# Fitting a minibinder to a DUF4142 protein

The binder covers a mostly helical surface of a DUF4142 domain-containing protein from Phaeodactylibacter sp., where methionine, leucine and tyrosine form a hydrophobic patch beside acidic residues and lysines. No binder here was made or tested; all structures and binding effects are predictions.

Target sequence: MKAIRYFAAFFAGLLLAACQQTPKEAAHQVNNYRFEGLTVADEADVLTNYAANTLLSIELSDVAVQDGFSEEVRALAATMAKDHRQLFGELEKLAANFDMALPAKLSDEQMEMVEMLKSKSGKALDETYVDMVISYHEAFSGKMEAIMKNTSYEGMLDFARLVDSHHYVHLNEAKKLKMSLDA

Starting binder, 72 residues: MTREEKIKKMREYGEEIRRGGFPRPEALFDAYTEASKIFYALSNDPNVSEEDLEEFEEVLRLFQKRVAKLFE

Structure prediction before any mutation:
């Protein structure tokens, strides 16, 4: 009786863990069904990943706006938060036009990265945040150009151009600030 | 740190990143931040060879690849 109860609880725990999806994975599953065999499937895949990255960038930036040690890091963070909120809002409009699912919240792993940044202070927070800004922009370098080159949809083209109008400016500003922090 | 100590540290970071070290995000970012600062100092040192700087750029590229995966 007790051994059977512990065994059942163990199996239930394993099954629940095996079934859990991230918000990004759930959005991909919906889009893979909706766009099976369509060229828009490729854009949906990239844009769903970009949505998850952008949600994380906003949360990280909100931490650095509040807790950034230097004025320059707080200013970078304010720019990142503002521009990525604008970009996410435009992405939501685009996704609605295509009936494309997007992640709407952070995964547990993304929340752990936010908590890791929050656990830092002073120059360590500043250095970590600037490295995160560089890293999440580098993860998507070239992705919007691929959409611009291959898409048949004016809305996709316009959104990709909007992202690129910020992307390399953000990346260059973050790299410049990193050099200043390293000095 | 002396130039020689900086070079040694960059090579140690290169060995560790190549074997898939730094399994936690915090450890990975801490090592990346330190490697970046050391590389900046070495890149401004006229007594550091171009060959060494090319090696260390590759180390940073390996770190950048690992940290970018956290954001995919």
């Amino acid at each position: 009786m007790k051994a059977i109860r512990y065994f059942a609880a163990f199996f239930a725990g394993l099954l629940l863990a095996a079934c859990q999806q991230t918000p990004k994975e759930a959005a991909h599953q919906v889009n893979n069904y909706r766009f099976e065999g369509l060229t828009v499937a490729d854009e949906a895949d990239v844009l769903t990943n970009y949505a998850a990255n952008t949600l994380l960038s906003i949360e990280l930036s909100d931490v650095a706006v509040q807790d950034g040690f230097s004025e320059e890091v707080r200013a970078l963070a304010a720019t990142m938060a503002k521009d990525h909120r604008q970009l996410f809002g435009e992405l939501e409009k685009l996704a609605a036009n295509f009936d494309m699912a997007l992640p709407a919240k952070l995964s547990d792993e993304q929340m752990e990265m936010v908590e890791m940044l929050k656990s830092k202070s002073g120059k360590a927070l500043d250095e970590t945040y600037v490295d995160m800004v560089i890293s999440y922009h580098e993860a998507f370098s070239g992705k919007m150009e691929a959409i611009m080159k291959n898409t048949s949809y004016e809305g996709m083209l316009d959104f990709a151009r909007l992202v690129d109008s910020h992307h390399y400016v953000h990346l260059n500003e973050a790299k410049k600030l990193k050099m200043s922090l390293d000095a | 740190m002396t130039r020689e100590e900086k070079i040694k540290k960059m090579r140690e970071y290169g060995e560790e990143i190549r074997r898939g070290g730094f399994p936690r995000p915090e450890a990975l970012f801490d090592a990346y931040t330190e490697a970046s600062k050391i590389f900046y100092a070495l890149s401004n040192d006229p007594n550091v060879s171009e060959e060494d700087l090319e090696e260390f750029e590759e180390v940073l590229r390996l770190f950048q690849k690992r940290v970018a995966k956290l954001f995919e």

Binder helix 2 runs past target M116, K120, E127, D131 and D182, while helix 3 sets F71 against the hydrophobic patch. Each trial modifies the reference, the best design so far, and is compared with it. Replacements always name binder residues.

## The end of helix 3 and neighbouring contacts

What does E26W/A68L/F71L do?

Prediction: Predicted binding is much weaker. L71 keeps target S135 and Y136 but loses phenylalanine's contacts with L56, M113 and M132. W26 gives up the salt bridge to target K120. New packing, including L68 against target E138, apparently cannot compensate.

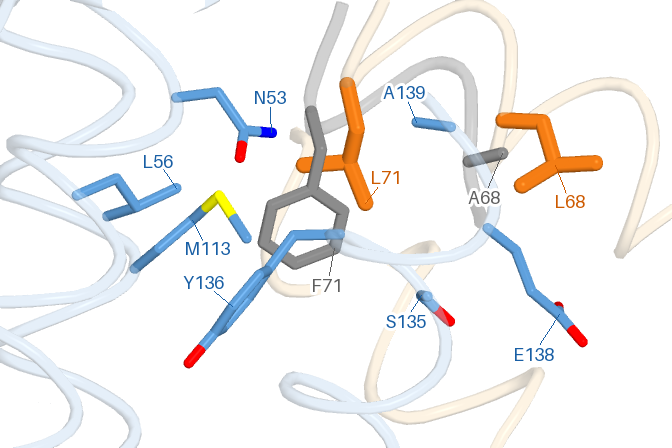
F71L and A68L near target L56, Y136 and A139, with old side chains gray, new ones orange and target residues blue. Dashes in these pictures mark polar contacts in a single prediction; the text follows the consensus of the predictions, so the two can differ.

How does S36R/F71L/E72D fare?

Prediction: By the model, this design is far less likely to bind. It has no reliable placement, so contacts cannot explain the result. Shrinking F71 may contribute, as may putting a long arginine near target K178.

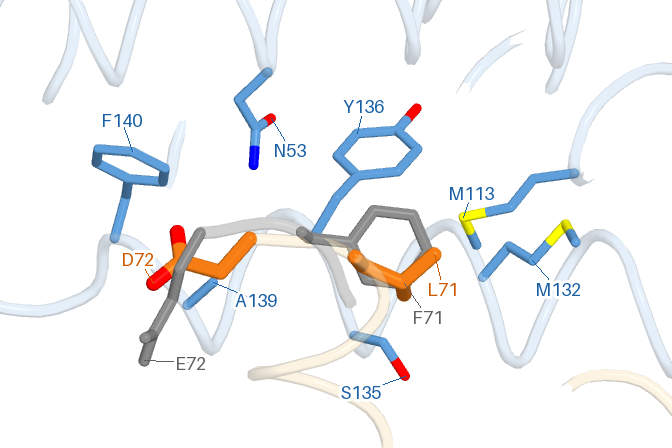
F71L and E72D, overlaid on the reference pose, near target N53, M132 and Y136.

## Both helices along the target's central stretch

What follows from A27D/T33I/N44Q?

Prediction: Predicted binding is improved, and all three replacements enter the reference. In helix 2, I33 trades threonine's hydrogen bond to target D131 for packing against T128, while still touching E127. Binder S36 gains a hydrogen bond to target D182. Positions 27 and 44 make no lasting contact, so isoleucine is the likeliest contributor, though it is not isolated.

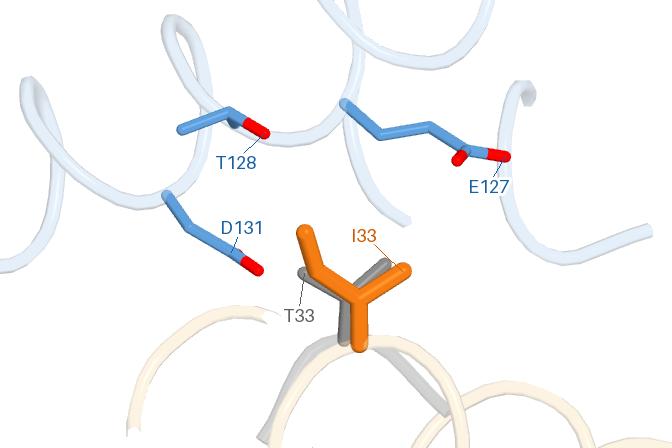
T33I beside target E127, T128 and D131.

What happens with E26R/F29R/F71M?

Prediction: Predicted binding is sharply reduced, and the model finds no dependable arrangement. Plausibly, R26 repels target K120, R29 brings charge where a ring met target M132, and flexible M71 fits the hydrophobic patch poorly.

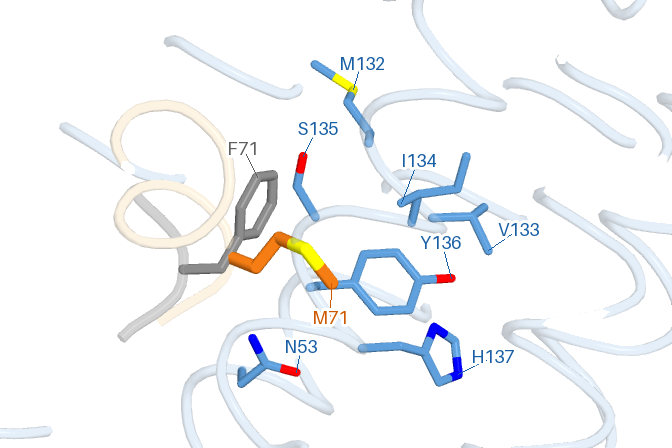
F71M, overlaid on the reference pose, near target M132, S135 and Y136.

And with A41S/V67M?

Prediction: Predicted binding is much stronger, making this the new reference. Position 41 has no stable target contact before or after, and M67, like valine, only grazes target S135. Binder Y32 gains contact with target K178, while F29 loses target M116. These small shifts do not explain so large a gain.

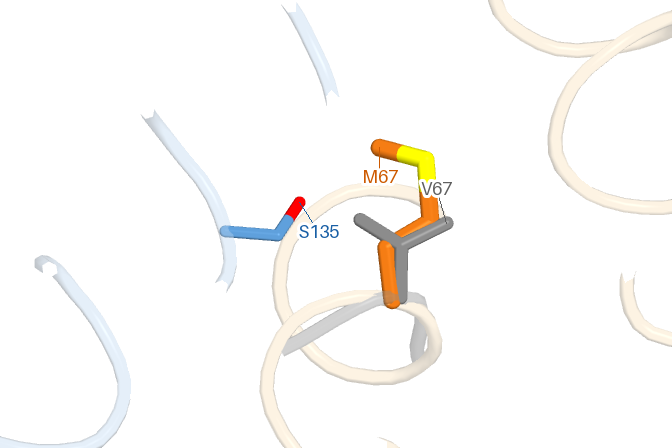
V67M beside target S135.

## The hydrophobic patch and the target's C-terminal end

What is the effect of Y32F/Y40R/F71Y?

Prediction: Modelled binding is much weaker. Y71 adds hydrogen bonds, including to target S135 and the M132 backbone, but loses M113. F32 loses target K178, and R40 loses target A183. Burying a hydroxyl means stripping away its water, a cost the new bonds may not repay.

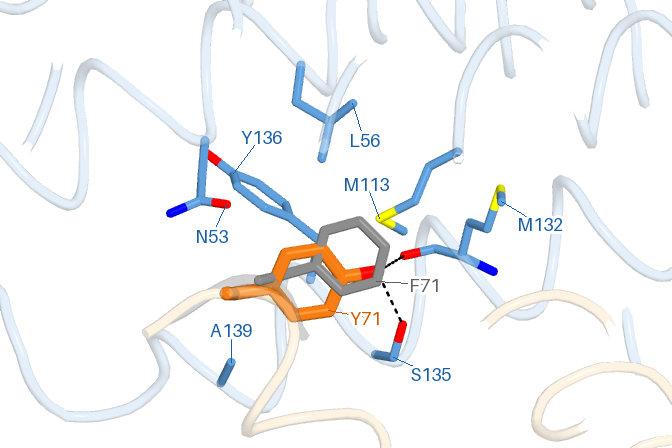
F71Y among target N53, M113, M132 and S135.

How does K37E/Y40F/F71W compare?

Prediction: Predicted binding is greatly reduced. The larger W71 reaches target L60 but loses M113, while F40 keeps tyrosine's contacts. E37 breaks the salt bridge to target E127 and puts negative charge near both E127 and D182, so repulsion probably contributes.

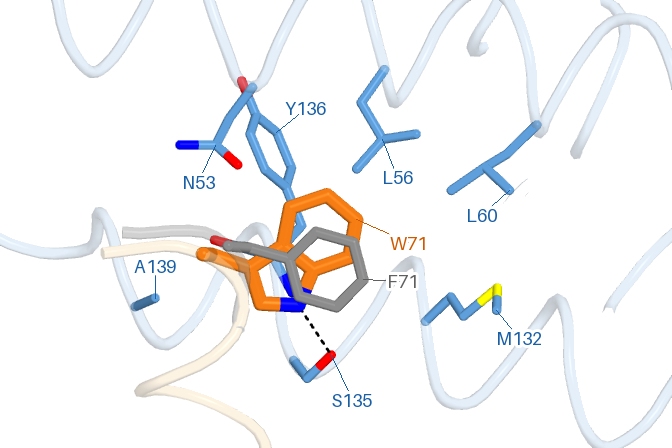
F71W among target L56, L60, M132 and Y136.

What about F71V/E72R?

Prediction: The model makes binding far less likely and cannot place the binder reliably. Valine is probably too short to cover the patch as phenylalanine does. R72 may also repel target K24, which hydrogen-bonds to this position's backbone in the reference.

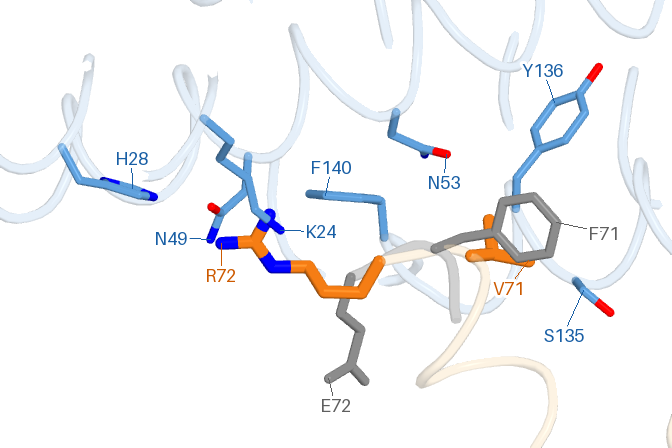
F71V and E72R, overlaid on the reference pose, near target K24, N53 and Y136.

What does S36T/Y40Q change?

Prediction: Predicted binding is weaker. T36 lacks serine's hydrogen bond to target D182, and Q40 keeps D182 but loses A183. A flat ring may cover this end of the target better than a flexible amide.

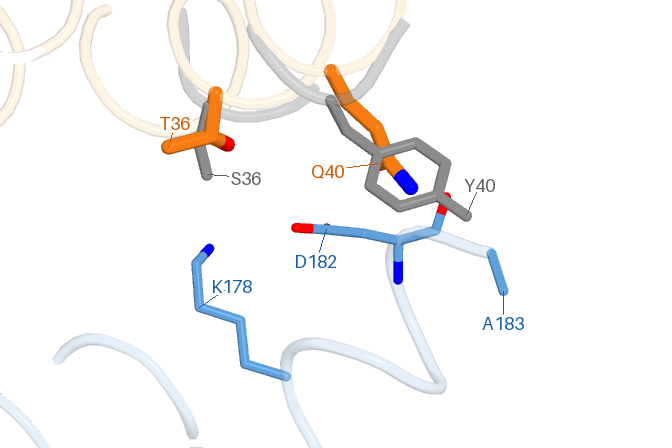
Y40Q and S36T near target K178, D182 and A183.

## The face of helix 2 and the charged margins

Where does E26T/F29A/Y32F lead?

Prediction: This trial reduces predicted binding. T26 cannot form the salt bridge to target K120, small A29 loses target D131 and M132, and F32 loses target K178. A new hydrogen bond from binder Q64 to target S135 seems insufficient in exchange.

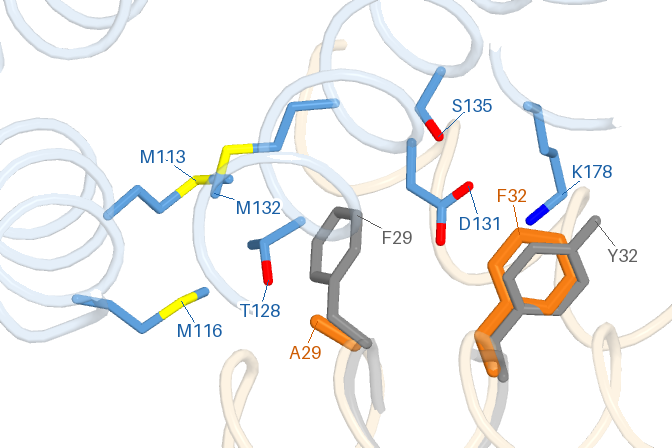
F29A and Y32F near target D131, M132 and K178.

What comes of I33D/Y40F/M67K?

Prediction: Computed binding is far weaker. D33 loses isoleucine's packing against target T128 and places a carboxylate near E127, D131 and D182, a likely source of repulsion. F40 retains the earlier contacts, and K67 only brushes target D131 and S135.

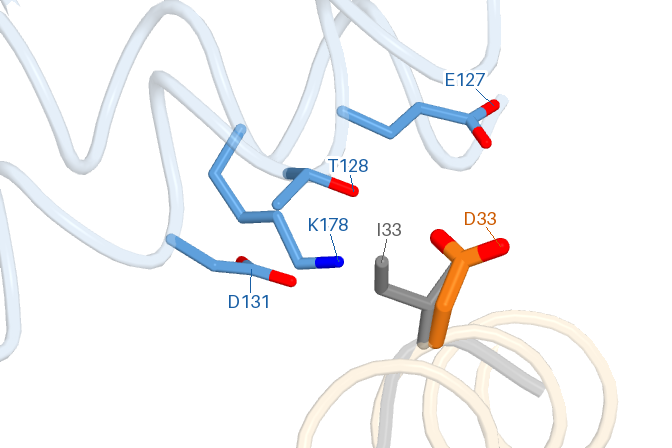
I33D beside target E127, T128 and D131.

How does the model judge E26Y/D30K/E72V?

Prediction: Predicted binding falls steeply. Binder positions 26 and 30 both lose their salt bridges to target K120. V72 keeps the backbone hydrogen bond to target K24 and adds packing against F140, apparently too little to offset the lost charge pairing.

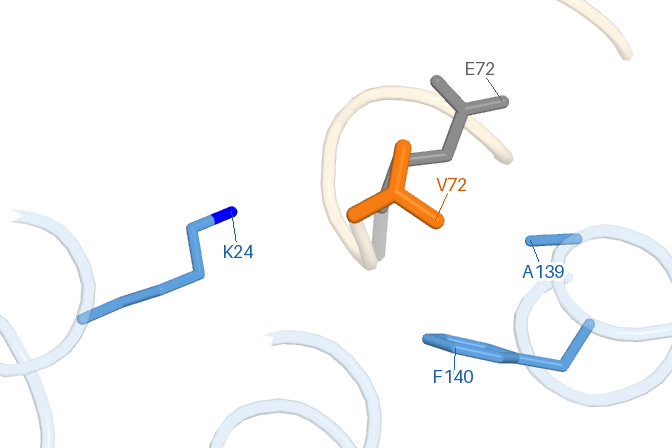
E72V near target K24, A139 and F140.

What results from I33L/A68E/F71Y?

Prediction: The design is much less likely to bind, by the model. L33, branched differently from isoleucine, loses target T128, and E68 brings like charge near target E138. Y71 again adds hydrogen bonds and this time keeps target M113, so losing that contact cannot explain both tyrosine trials.

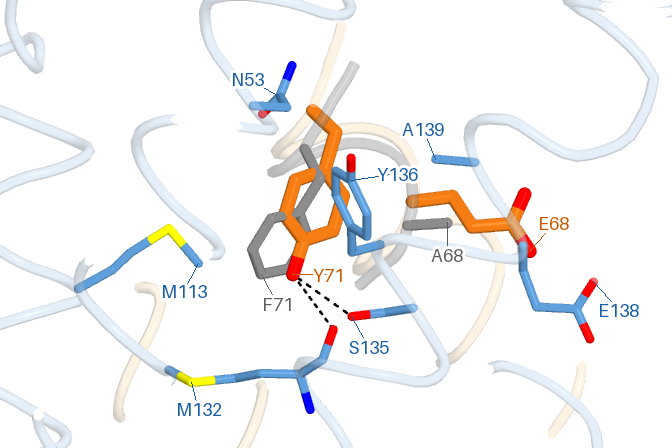
F71Y and A68E near target M113, S135 and E138.

What does K37H/A68N bring?

Prediction: Predicted binding is essentially unchanged, and the reference stays. H37 replaces the salt bridge to target E127 with a hydrogen bond and also bonds to the D182 backbone. N68 trades packing against target A139 for hydrogen bonds to S135 and E138. Binder S36 loses its bond to target D182, so gains and losses may cancel.

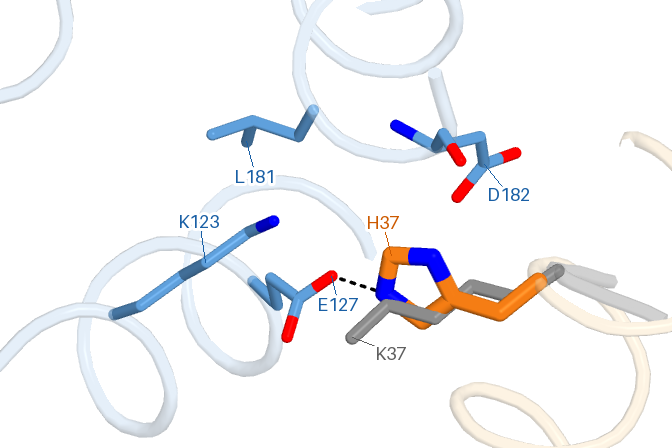
K37H among target K123, E127 and D182.

How does M67R/E72M turn out?

Prediction: Predicted binding is much reduced. R67 gains a salt bridge to target D131 and a hydrogen bond to S135, while M72 keeps the backbone bond to target K24 and touches A139. These contacts do not account for the decline.

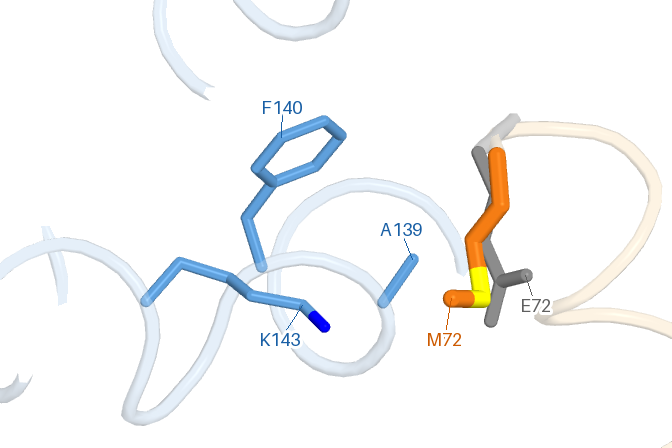
E72M near target A139, F140 and K143.

What happens with E26R/F29W/S36K?

Prediction: Modelled binding is far weaker. R26 loses the salt bridge to target K120. K36 leaves target D182 to pair with D131, but lies near positively charged K178. W29 spreads onto target M116 and T128 while binder I33 loses its packing, suggesting that bulkier neighbours displace it.

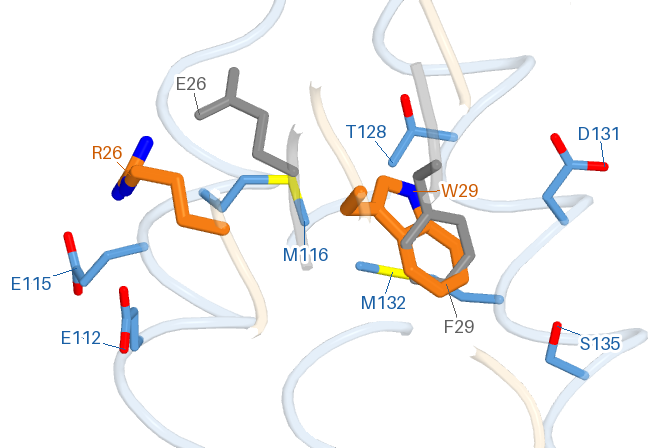
F29W and E26R near target M116, T128 and M132.

## The whole interface

The best design carries A27D/T33I/A41S/N44Q/V67M. Its interface is modelled with confidence, and its predicted binding is much stronger than the starting binder's.

Final sequence: MTREEKIKKMREYGEEIRRGGFPRPEDLFDAYIEASKIFYSLSQDPNVSEEDLEEFEEVLRLFQKRMAKLFE

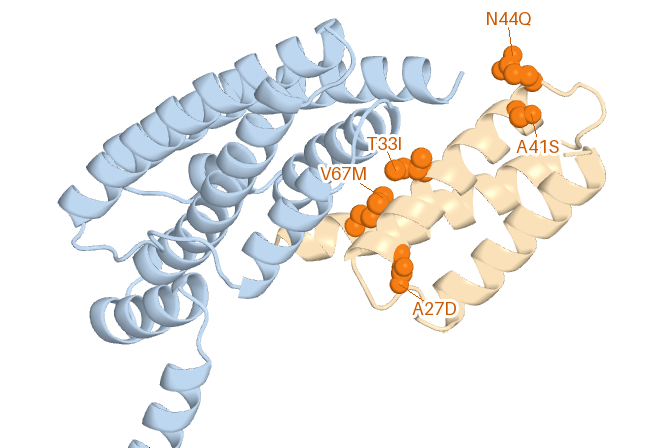
The final complex, with the target pale blue, the binder pale orange and side chains that differ from the start as orange spheres.

What does this target want from a binder?

Because replacements came in groups, preferences at single positions are inferences. The predictions favor phenylalanine at binder position 71, against target L56, M113, M132, S135 and Y136. Along helix 2, they favor acidic residues at 26 and 30 for target K120, the aromatic F29, Y32 and Y40, isoleucine at 33 against target E127 and T128, and a small serine at 36 for target D182. Lysine or histidine at 37 can partner target E127. M67 with S41, and the terminal E72, are also favored, for reasons the contacts leave unclear.

The predictions argue against resizing F71 or adding a hydroxyl to it, placing acids near target E127, D131 or E138, and placing positive charges near target K120. Extra hydrogen bonds or salt bridges do not by themselves ensure stronger predicted binding.